The target is a Tlde1 domain-containing protein from unclassified Hyphomicrobiales.

Target sequence: MASLPAEEPVTREERAPRGSAVTLPGPADRYAVYDITAQTVYLPSGERLEAHSGYGAMFDDPRHVSKKMRGPTPPNVYNLRMREALFHGVEAIRMLPVDSGKMYGRDGILAHSYMLGPRGDSNGCVSFRDYPRFLAAFKRGEVKQMIVVAKLENQPITNPLLSWLSPR

Starting minibinder: QNLIFLFEHKGKKLYLHKKLKIFYIEINGKIKPLPVAQDIGDKFLKKVMKKKTSKERKDFLKKEFGDDFIEDMIKQVR

Here is the predicted structure of the unmutated complex.
């Protein structure tokens, strides 16, 4: 009796967590990448900015992106637009999702400075430690979109010499 | 002023500024912004404005944001 039923419930579509294959921006690109797990926004200039999303127990935990007002920013592609009025005294940037189906019913996502204490908690907005630097990049046209991912894919090391040079 | 009274929570009055879409709370006779770090959006505003009583508005917020949301945000106000 060597064979067992090989029927696995793969269709519940539970996949092992994986990094996203999103490419980091180069100088000619006009998008930023926010990696929730890495707590980092990557700019086309090569700058890396500390950023956070989520509140309390769900802070920076991409397993909770579906949780309204608690979870991190839902992974998506967002078009950026200046908010019409100041938000708590800040020139916040609206993050308008390209795919409304991947928002879990959440809306009102912004980029802004820290507002909920010193570690950068938010109710789902992207909260920057040094927001003026991100705001400046947006205003000069360096970024028009932000791609949010739970975690970037680690690239395999195929040449030992290259592992010295990467990853950045 | 575009403040709309929502409900009272443990003796503190909660308001919504309908244009800024920011919650405010009255503490010790002063009205201060509740530091909610997310825009509430037009859909939320429309739904809460349709609620006619404080009880309905309070129940709606608890359903949308969780039972402890208001107290958690009040702790952030100085």
């Amino acid at each position: 009796m060597a064979s067992l039923p090989a029927e696995e419930p793969v269709t519940r579509e539970e996949r092992a967590p994986r990094g996203s294959a999103v490419t980091l921006p180069g100088p000619a690109d006009r998008y930023a990448v926010y990696d929730i797990t890495a707590q980092t926004v990557y700019l086309p200039s090569g700058e890396r900015l500390e950023a956070h999303s989520g509140y309390g127990a769900m802070f920076d935990d991409p397993r909770h992106v579906s949780k309204k007002m608690r979870g991190p920013t839902p992974p998506n592609v967002y078009n950026l637009r200046m908010r019409e009025a100041l938000f708590h005294g800040v020139e916040a940037i609206r993050m308008l999702p390209v795919d409304s189906g991947k928002m879990y019913g959440r809306d009102g996502i912004l980029a802004h400075s820290y507002m909920l204490g010193p570690r950068g908690d938010s109710n789902g907005c992207v909260s920057f430690r040094d927001y003026p630097r991100f705001l400046a990049a947006f205003k000069r046209g360096e970024v028009k979109q932000m791609i949010v991912v739970a975690k970037l894919e680690n690239q395999p090391i195929t040449n030992p010499l290259l592992s010295w040079l990467s990853p950045r | 002023q575009n403040l709309i009274f929502l409900f009272e929570h443990k003796g503190k009055k909660l308001y919504l500024h309908k244009k800024l879409k920011i919650f405010y709370i009255e503490i010790n006779g002063k009205i201060k912004p509740l530091p909610v770090a997310q825009d509430i959006g037009d859909k939320f505003l429309k739904k809460v404005m349709k609620k006619k009583t404080s009880k309905e508005r309070k129940d709606f917020l608890k359903k949308e944001f969780g039972d402890d949301f208001i107290e958690d945000m009040i702790k952030q106000v100085r």

All structures and binding effects described here are computed, not measured.

## Trial 1: positions 39 and 69

The binder takes two swaps, D to T at position 39 and F to M at position 69. D39 forms salt bridges with target R83 and R94, hydrogen-bonds backbone to backbone with G108, and packs against G108 and L110. Binder F69 rests on target M69.

Predicted affinity falls sharply, and the starting design remains the working design. The variant has no reliable placement. Losing the negative charge beside the arginines is a likely cause, though the swaps are not tested separately.

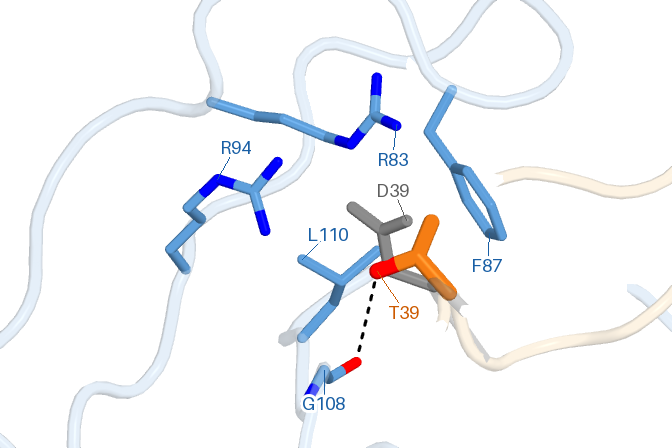
D39T near target R83, R94 and G108, with the old side chain gray, the new one orange and target residues blue. The close-ups each come from a single predicted structure, whose polar contacts are dashed; the text follows the consensus of the predictions, so the two can differ.

## Trial 2: position 73

The swap is M to L at position 73, where the binder's methionine lies against target Y55.

Compared with the working design, the variant is predicted to bind more weakly and is dropped. Its position on the target is uncertain. Branched leucine may follow the tyrosine ring less well than flexible methionine.

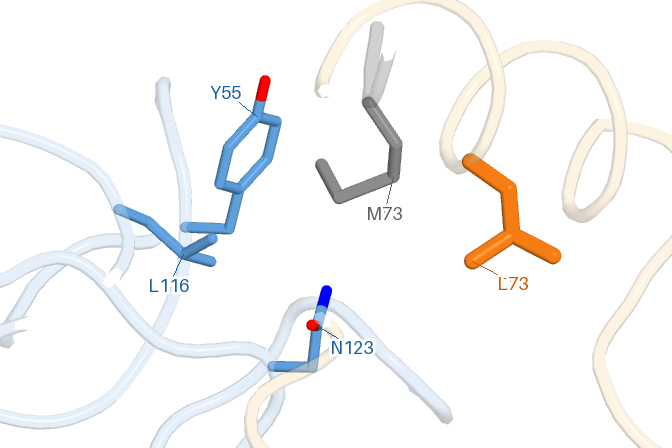
M73L with target Y55, L116 and N123.

## Trial 3: position 76

Next comes Q to N at position 76, a binder loop residue touching target L116.

The prediction flags a gain in affinity, and this becomes the working design. The shorter amide still touches L116, so the contacts do not explain the gain.

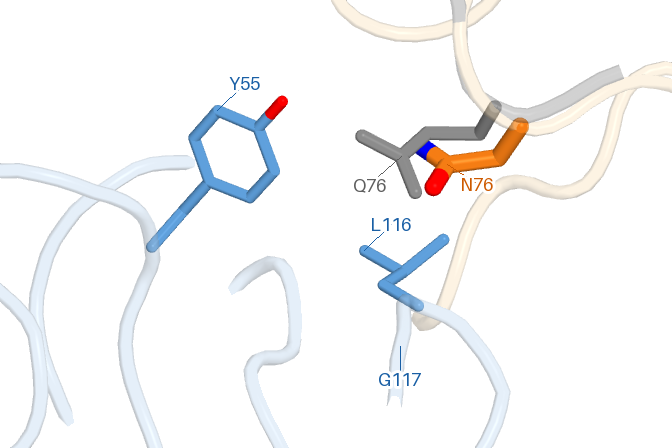
Q76N with target Y55, L116 and G117.

## Trial 4: positions 37, 43 and 65

The swaps are A to S at position 37, K to R at position 43 and F to W at position 65. Binder A37 sits against target M115, L116 and S122, its backbone hydrogen-bonded to N123. K43 grazes target D107, and F65 leans on target M69.

Predicted affinity rises, and all three swaps are kept. S37 retains the packing, its backbone now bonds to target H112, and its hydroxyl reaches the backbone of N123. R43 only brushes the target, while W65 stays on M69. A small polar side chain plausibly suits this site, but serine cannot be credited alone.

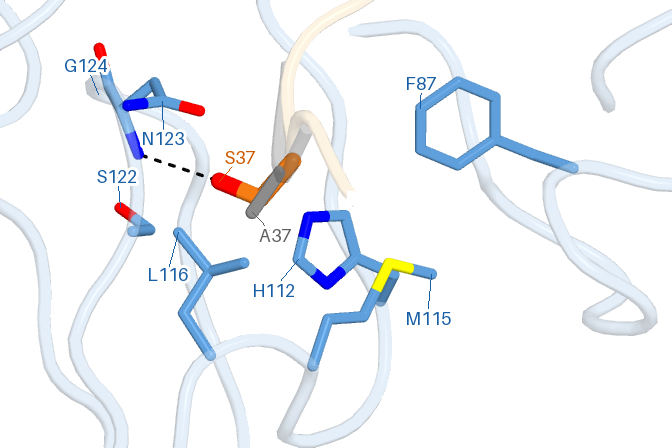
A37S among target H112, M115, L116, S122 and N123.

## Trial 5: positions 33 and 35

This trial makes P to Q at position 33 and P to L at position 35. Both binder prolines skim target H88, and P35 also skims M115 and L116.

The variant and the working design are predicted to bind about equally, so the prolines stay. Q33 hydrogen-bonds to H88, and L35 packs on H88 and M115. These gains may be offset as binder S37 loses target M115 and binder M73 loses target Y55.

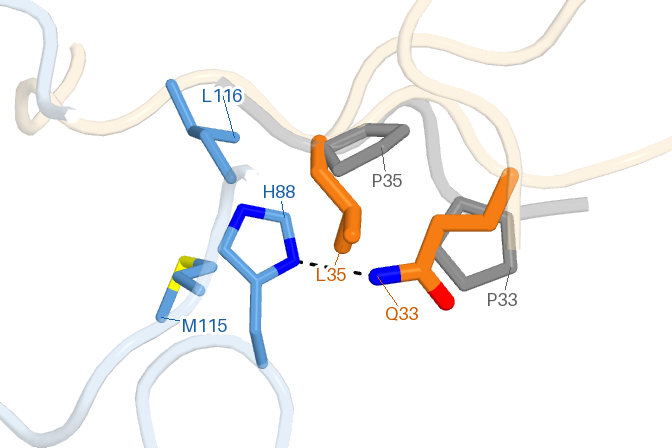
P35L and P33Q with target H88, M115 and L116.

## Trial 6: position 38

The swap is Q to A at position 38. The binder's glutamine fits against target M69, G108 and C125 and hydrogen-bonds to the backbone of D107.

The computation flags a large loss of affinity, and Q38 stays. Alanine reaches only M69. A methyl group is probably too short to fill this space, and it offers no hydrogen bond.

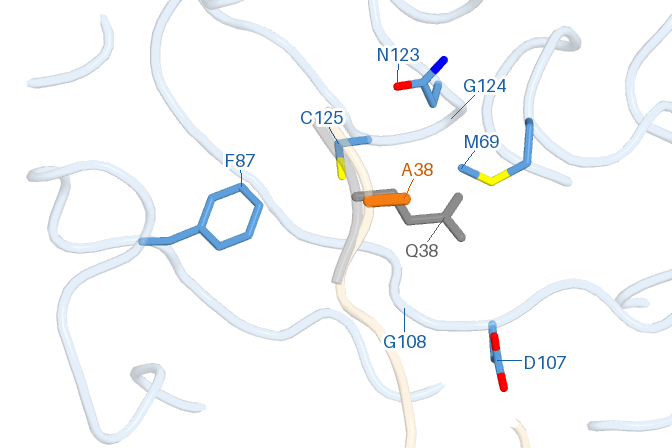
Q38A with target M69, D107, G108 and C125.

## Trial 7: position 36

Here the swap is V to E at position 36. The binder's valine lightly touches target M69, F87, H88 and N123.

Modelled affinity drops steeply, so valine is retained. No dependable pose emerges. The loop may have little room for a longer side chain, and a charge could sit poorly near M69 and F87.

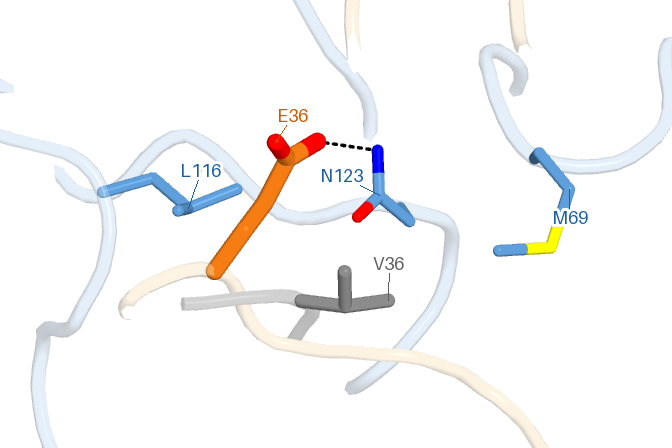
V36E with target M69, L116 and N123.

## Trial 8: positions 41 and 65

The binder takes G to N at position 41 and W to F at position 65. G41 barely reaches target D107, while W65 lies on target M69.

Against the working design, the variant is predicted to bind more tightly, and both swaps carry forward. N41 hydrogen-bonds to D107, and the restored F65 still covers M69. Elsewhere, the binder gains backbone bonds to target R83 and K68 but loses a salt bridge to K68. An amide donor beside aspartate is a plausible benefit, though its share is unknown.

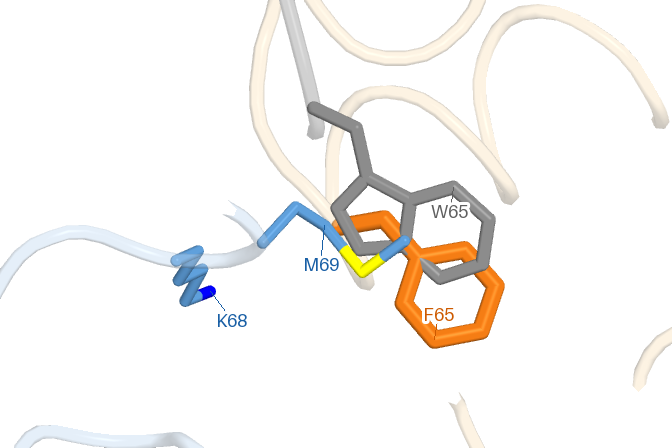
W65F with target K68 and M69.

## Trial 9: position 72

The swap is D to V at position 72, where the binder's aspartate forms a salt bridge with target R70.

A predicted affinity gain makes this the working design. V72 packs against target Y55, M69 and R70, and binder M73 shifts from Y55 to M69. Covering this largely nonpolar patch seems to be worth more than the salt bridge.

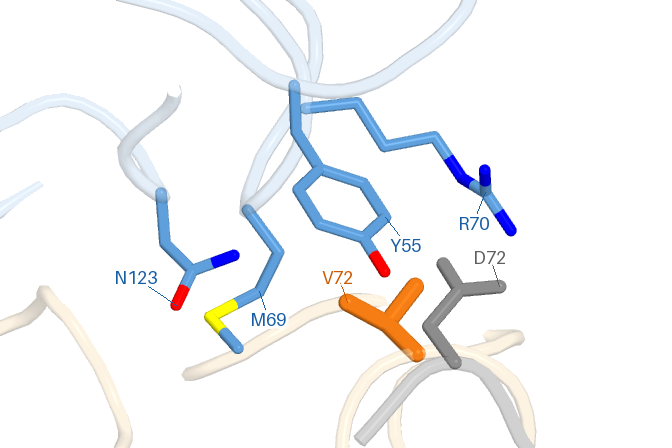
D72V with target Y55, M69 and R70.

## Trial 10: positions 37, 38 and 67

The swaps are S to A at position 37, Q to G at position 38 and D to E at position 67. Binder S37 bonds to target H112 and N123, Q38 packs on target M69 and G108, and D67 has no lasting contact.

Predicted affinity is much lower, and none of the swaps is kept. The binder shifts: A37 meets target F87, G38 makes only glancing contacts, and D39 loses target G108. E67 remains uninvolved. Given trial 6, removing the glutamine is the leading suspect.

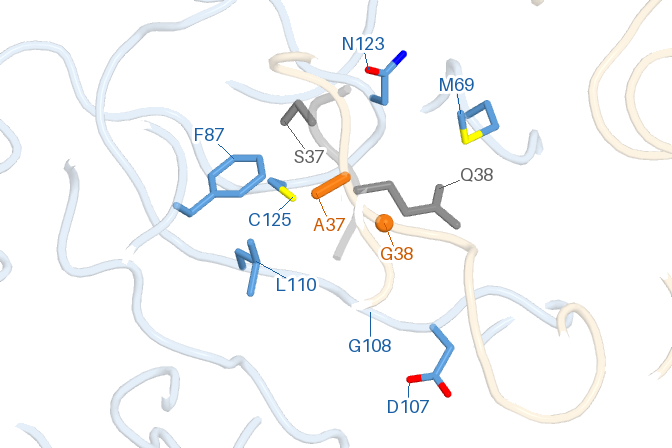
S37A and Q38G with target M69, F87, G108 and N123.

## Trial 11: positions 21, 36 and 41

This trial combines K to L at position 21, V to L at position 36 and N to H at position 41. Binder K21 bonds through its backbone to target R83, with its charge near the like-charged R94. V36 brushes target M69, F87 and their surroundings, and N41 bonds to target D107.

The variant is expected to bind far more weakly than the working design and is discarded. It cannot be placed with confidence. Crowding at 36 or losing the amide at 41 could outweigh any relief of charge repulsion.

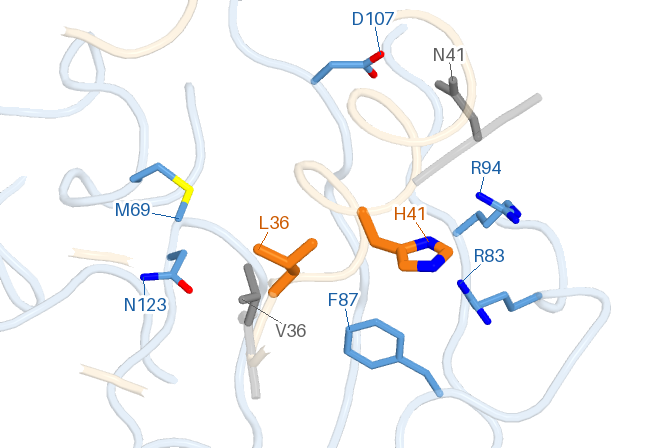
V36L and N41H laid onto the earlier design's pose, with target M69, F87, D107 and N123.

## Trial 12: positions 37, 65 and 72

The swaps are S to Q at position 37, F to V at position 65 and V to E at position 72. Binder S37 nestles among target H112, M115, L116, S122 and N123. F65 covers target M69, and V72 touches Y55, M69 and R70.

The prediction flags a severe affinity loss, and the working design stands. With no trustworthy pose, the cause is unresolved. Glutamine may be too large at 37, and the other swaps remove nonpolar surface next to M69.

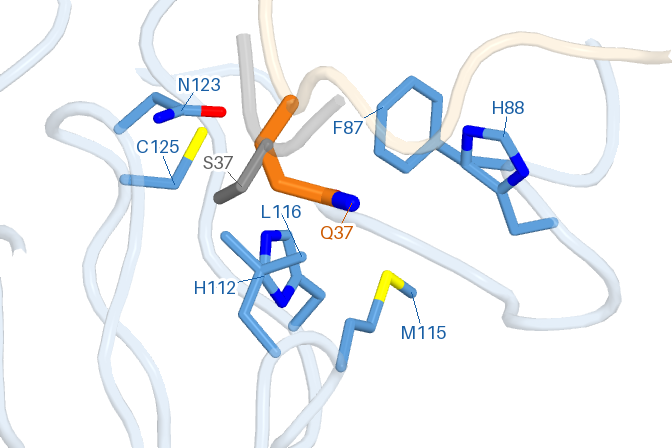
S37Q with target H112, M115, L116 and N123.

## Trial 13: position 68

The swap is D to S at position 68, a binder loop residue salt-bridged to target R70.

Predicted affinity roughly matches that of the working design, which keeps D68. Serine only grazes R70, suggesting that this salt bridge contributes little.

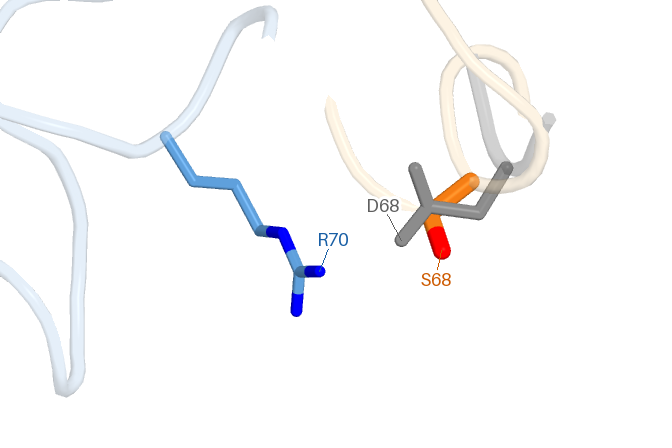
D68S with target R70.

## Trial 14: position 34

Next is L to Q at position 34, where the binder's leucine scarcely touches target H88.

Beside the working design, the variant is predicted to bind less tightly, so leucine stays. Q34 is just as peripheral, but binder S37 loses its backbone-to-backbone bond with target N123, and binder V72 leaves target Y55. Leucine may act indirectly by supporting the binding loop.

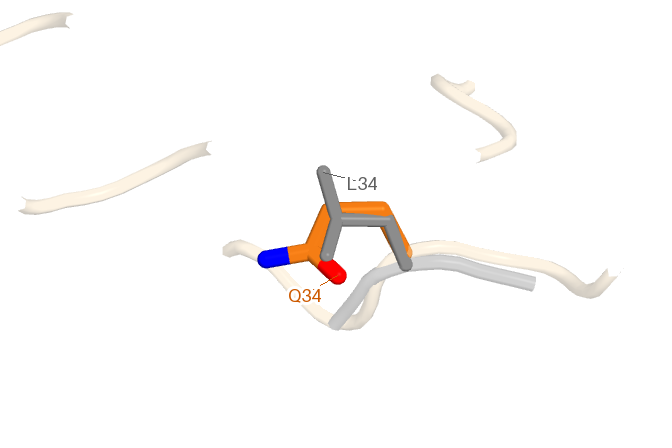
L34Q, with no target residue close enough to be drawn.

## Trial 15: positions 36 and 71

The binder takes V to L at position 36 and E to I at position 71. V36 lightly contacts target M69, F87, H88, M115 and N123, while E71 skims target R70.

The model flags a large affinity loss, and neither swap is kept. L36 packs on target M69, but binder V72 and M73 lose that contact, and I71 finds no steady partner. Leucine may crowd them out. It is never tested alone, but every variant with a larger residue at 36 fares much worse.

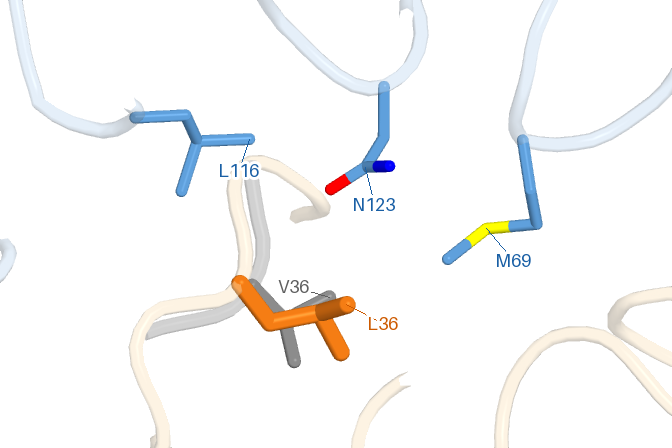
V36L with target M69, L116 and N123.

## Trial 16: position 22

The swap is I to W at position 22, a binder strand residue packed against target F87 and H88.

Computed affinity falls far below that of the working design, and isoleucine stays. The variant has no convincing pose, perhaps because tryptophan is too bulky for this contact.

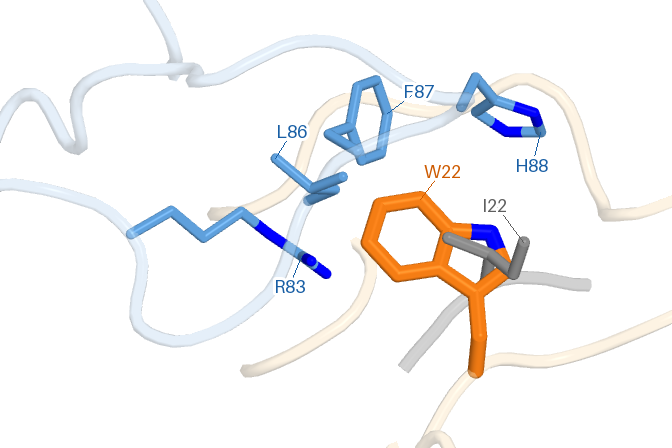
I22W laid onto the earlier design's pose, with target R83, L86, F87 and H88.

## The resulting design

The best design comes from trial 9 and differs from the start by S37, N41, R43, V72 and N76. Its modelled interface is confident, and it is predicted to bind far better than the starting design.

Final sequence: QNLIFLFEHKGKKLYLHKKLKIFYIEINGKIKPLPVSQDINDRFLKKVMKKKTSKERKDFLKKEFGDDFIEVMIKNVR

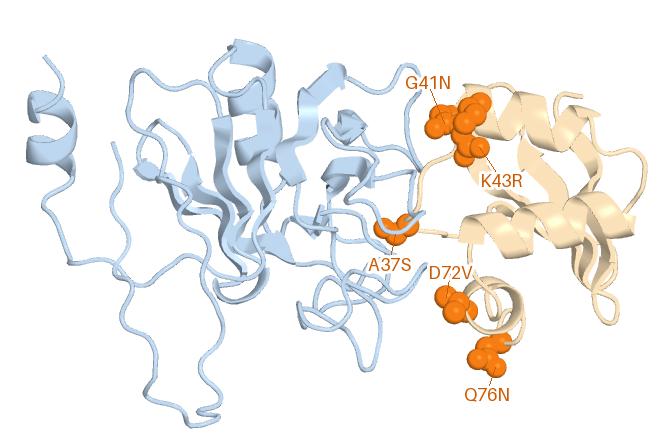
The whole final complex, with the target pale blue, the binder pale orange and side chains that differ from the start as orange spheres.

## What this target wants

The predictions favor an interface built on binder positions 36 to 39: a compact valine at 36, a small serine at 37 bonding to target H112 and N123, a glutamine at 38 reaching target M69 and G108, and an aspartate at 39 facing target R83 and R94. Support for 37 and 39 comes only from combined swaps and modelled contacts, as it does for N41 and R43 beside target D107.

Around that loop, they favor nonpolar binder residues: F65, V72 and M73 over target M69, with V72 also meeting Y55, and I22 against target F87 and H88. Salt bridges to target R70 appear dispensable, and asparagine is preferred to glutamine at binder position 76.

The predictions argue against enlarging binder positions 22 or 36, shortening 38, putting glutamine at 34 or leucine at 73, and probably against removing the charge at 39.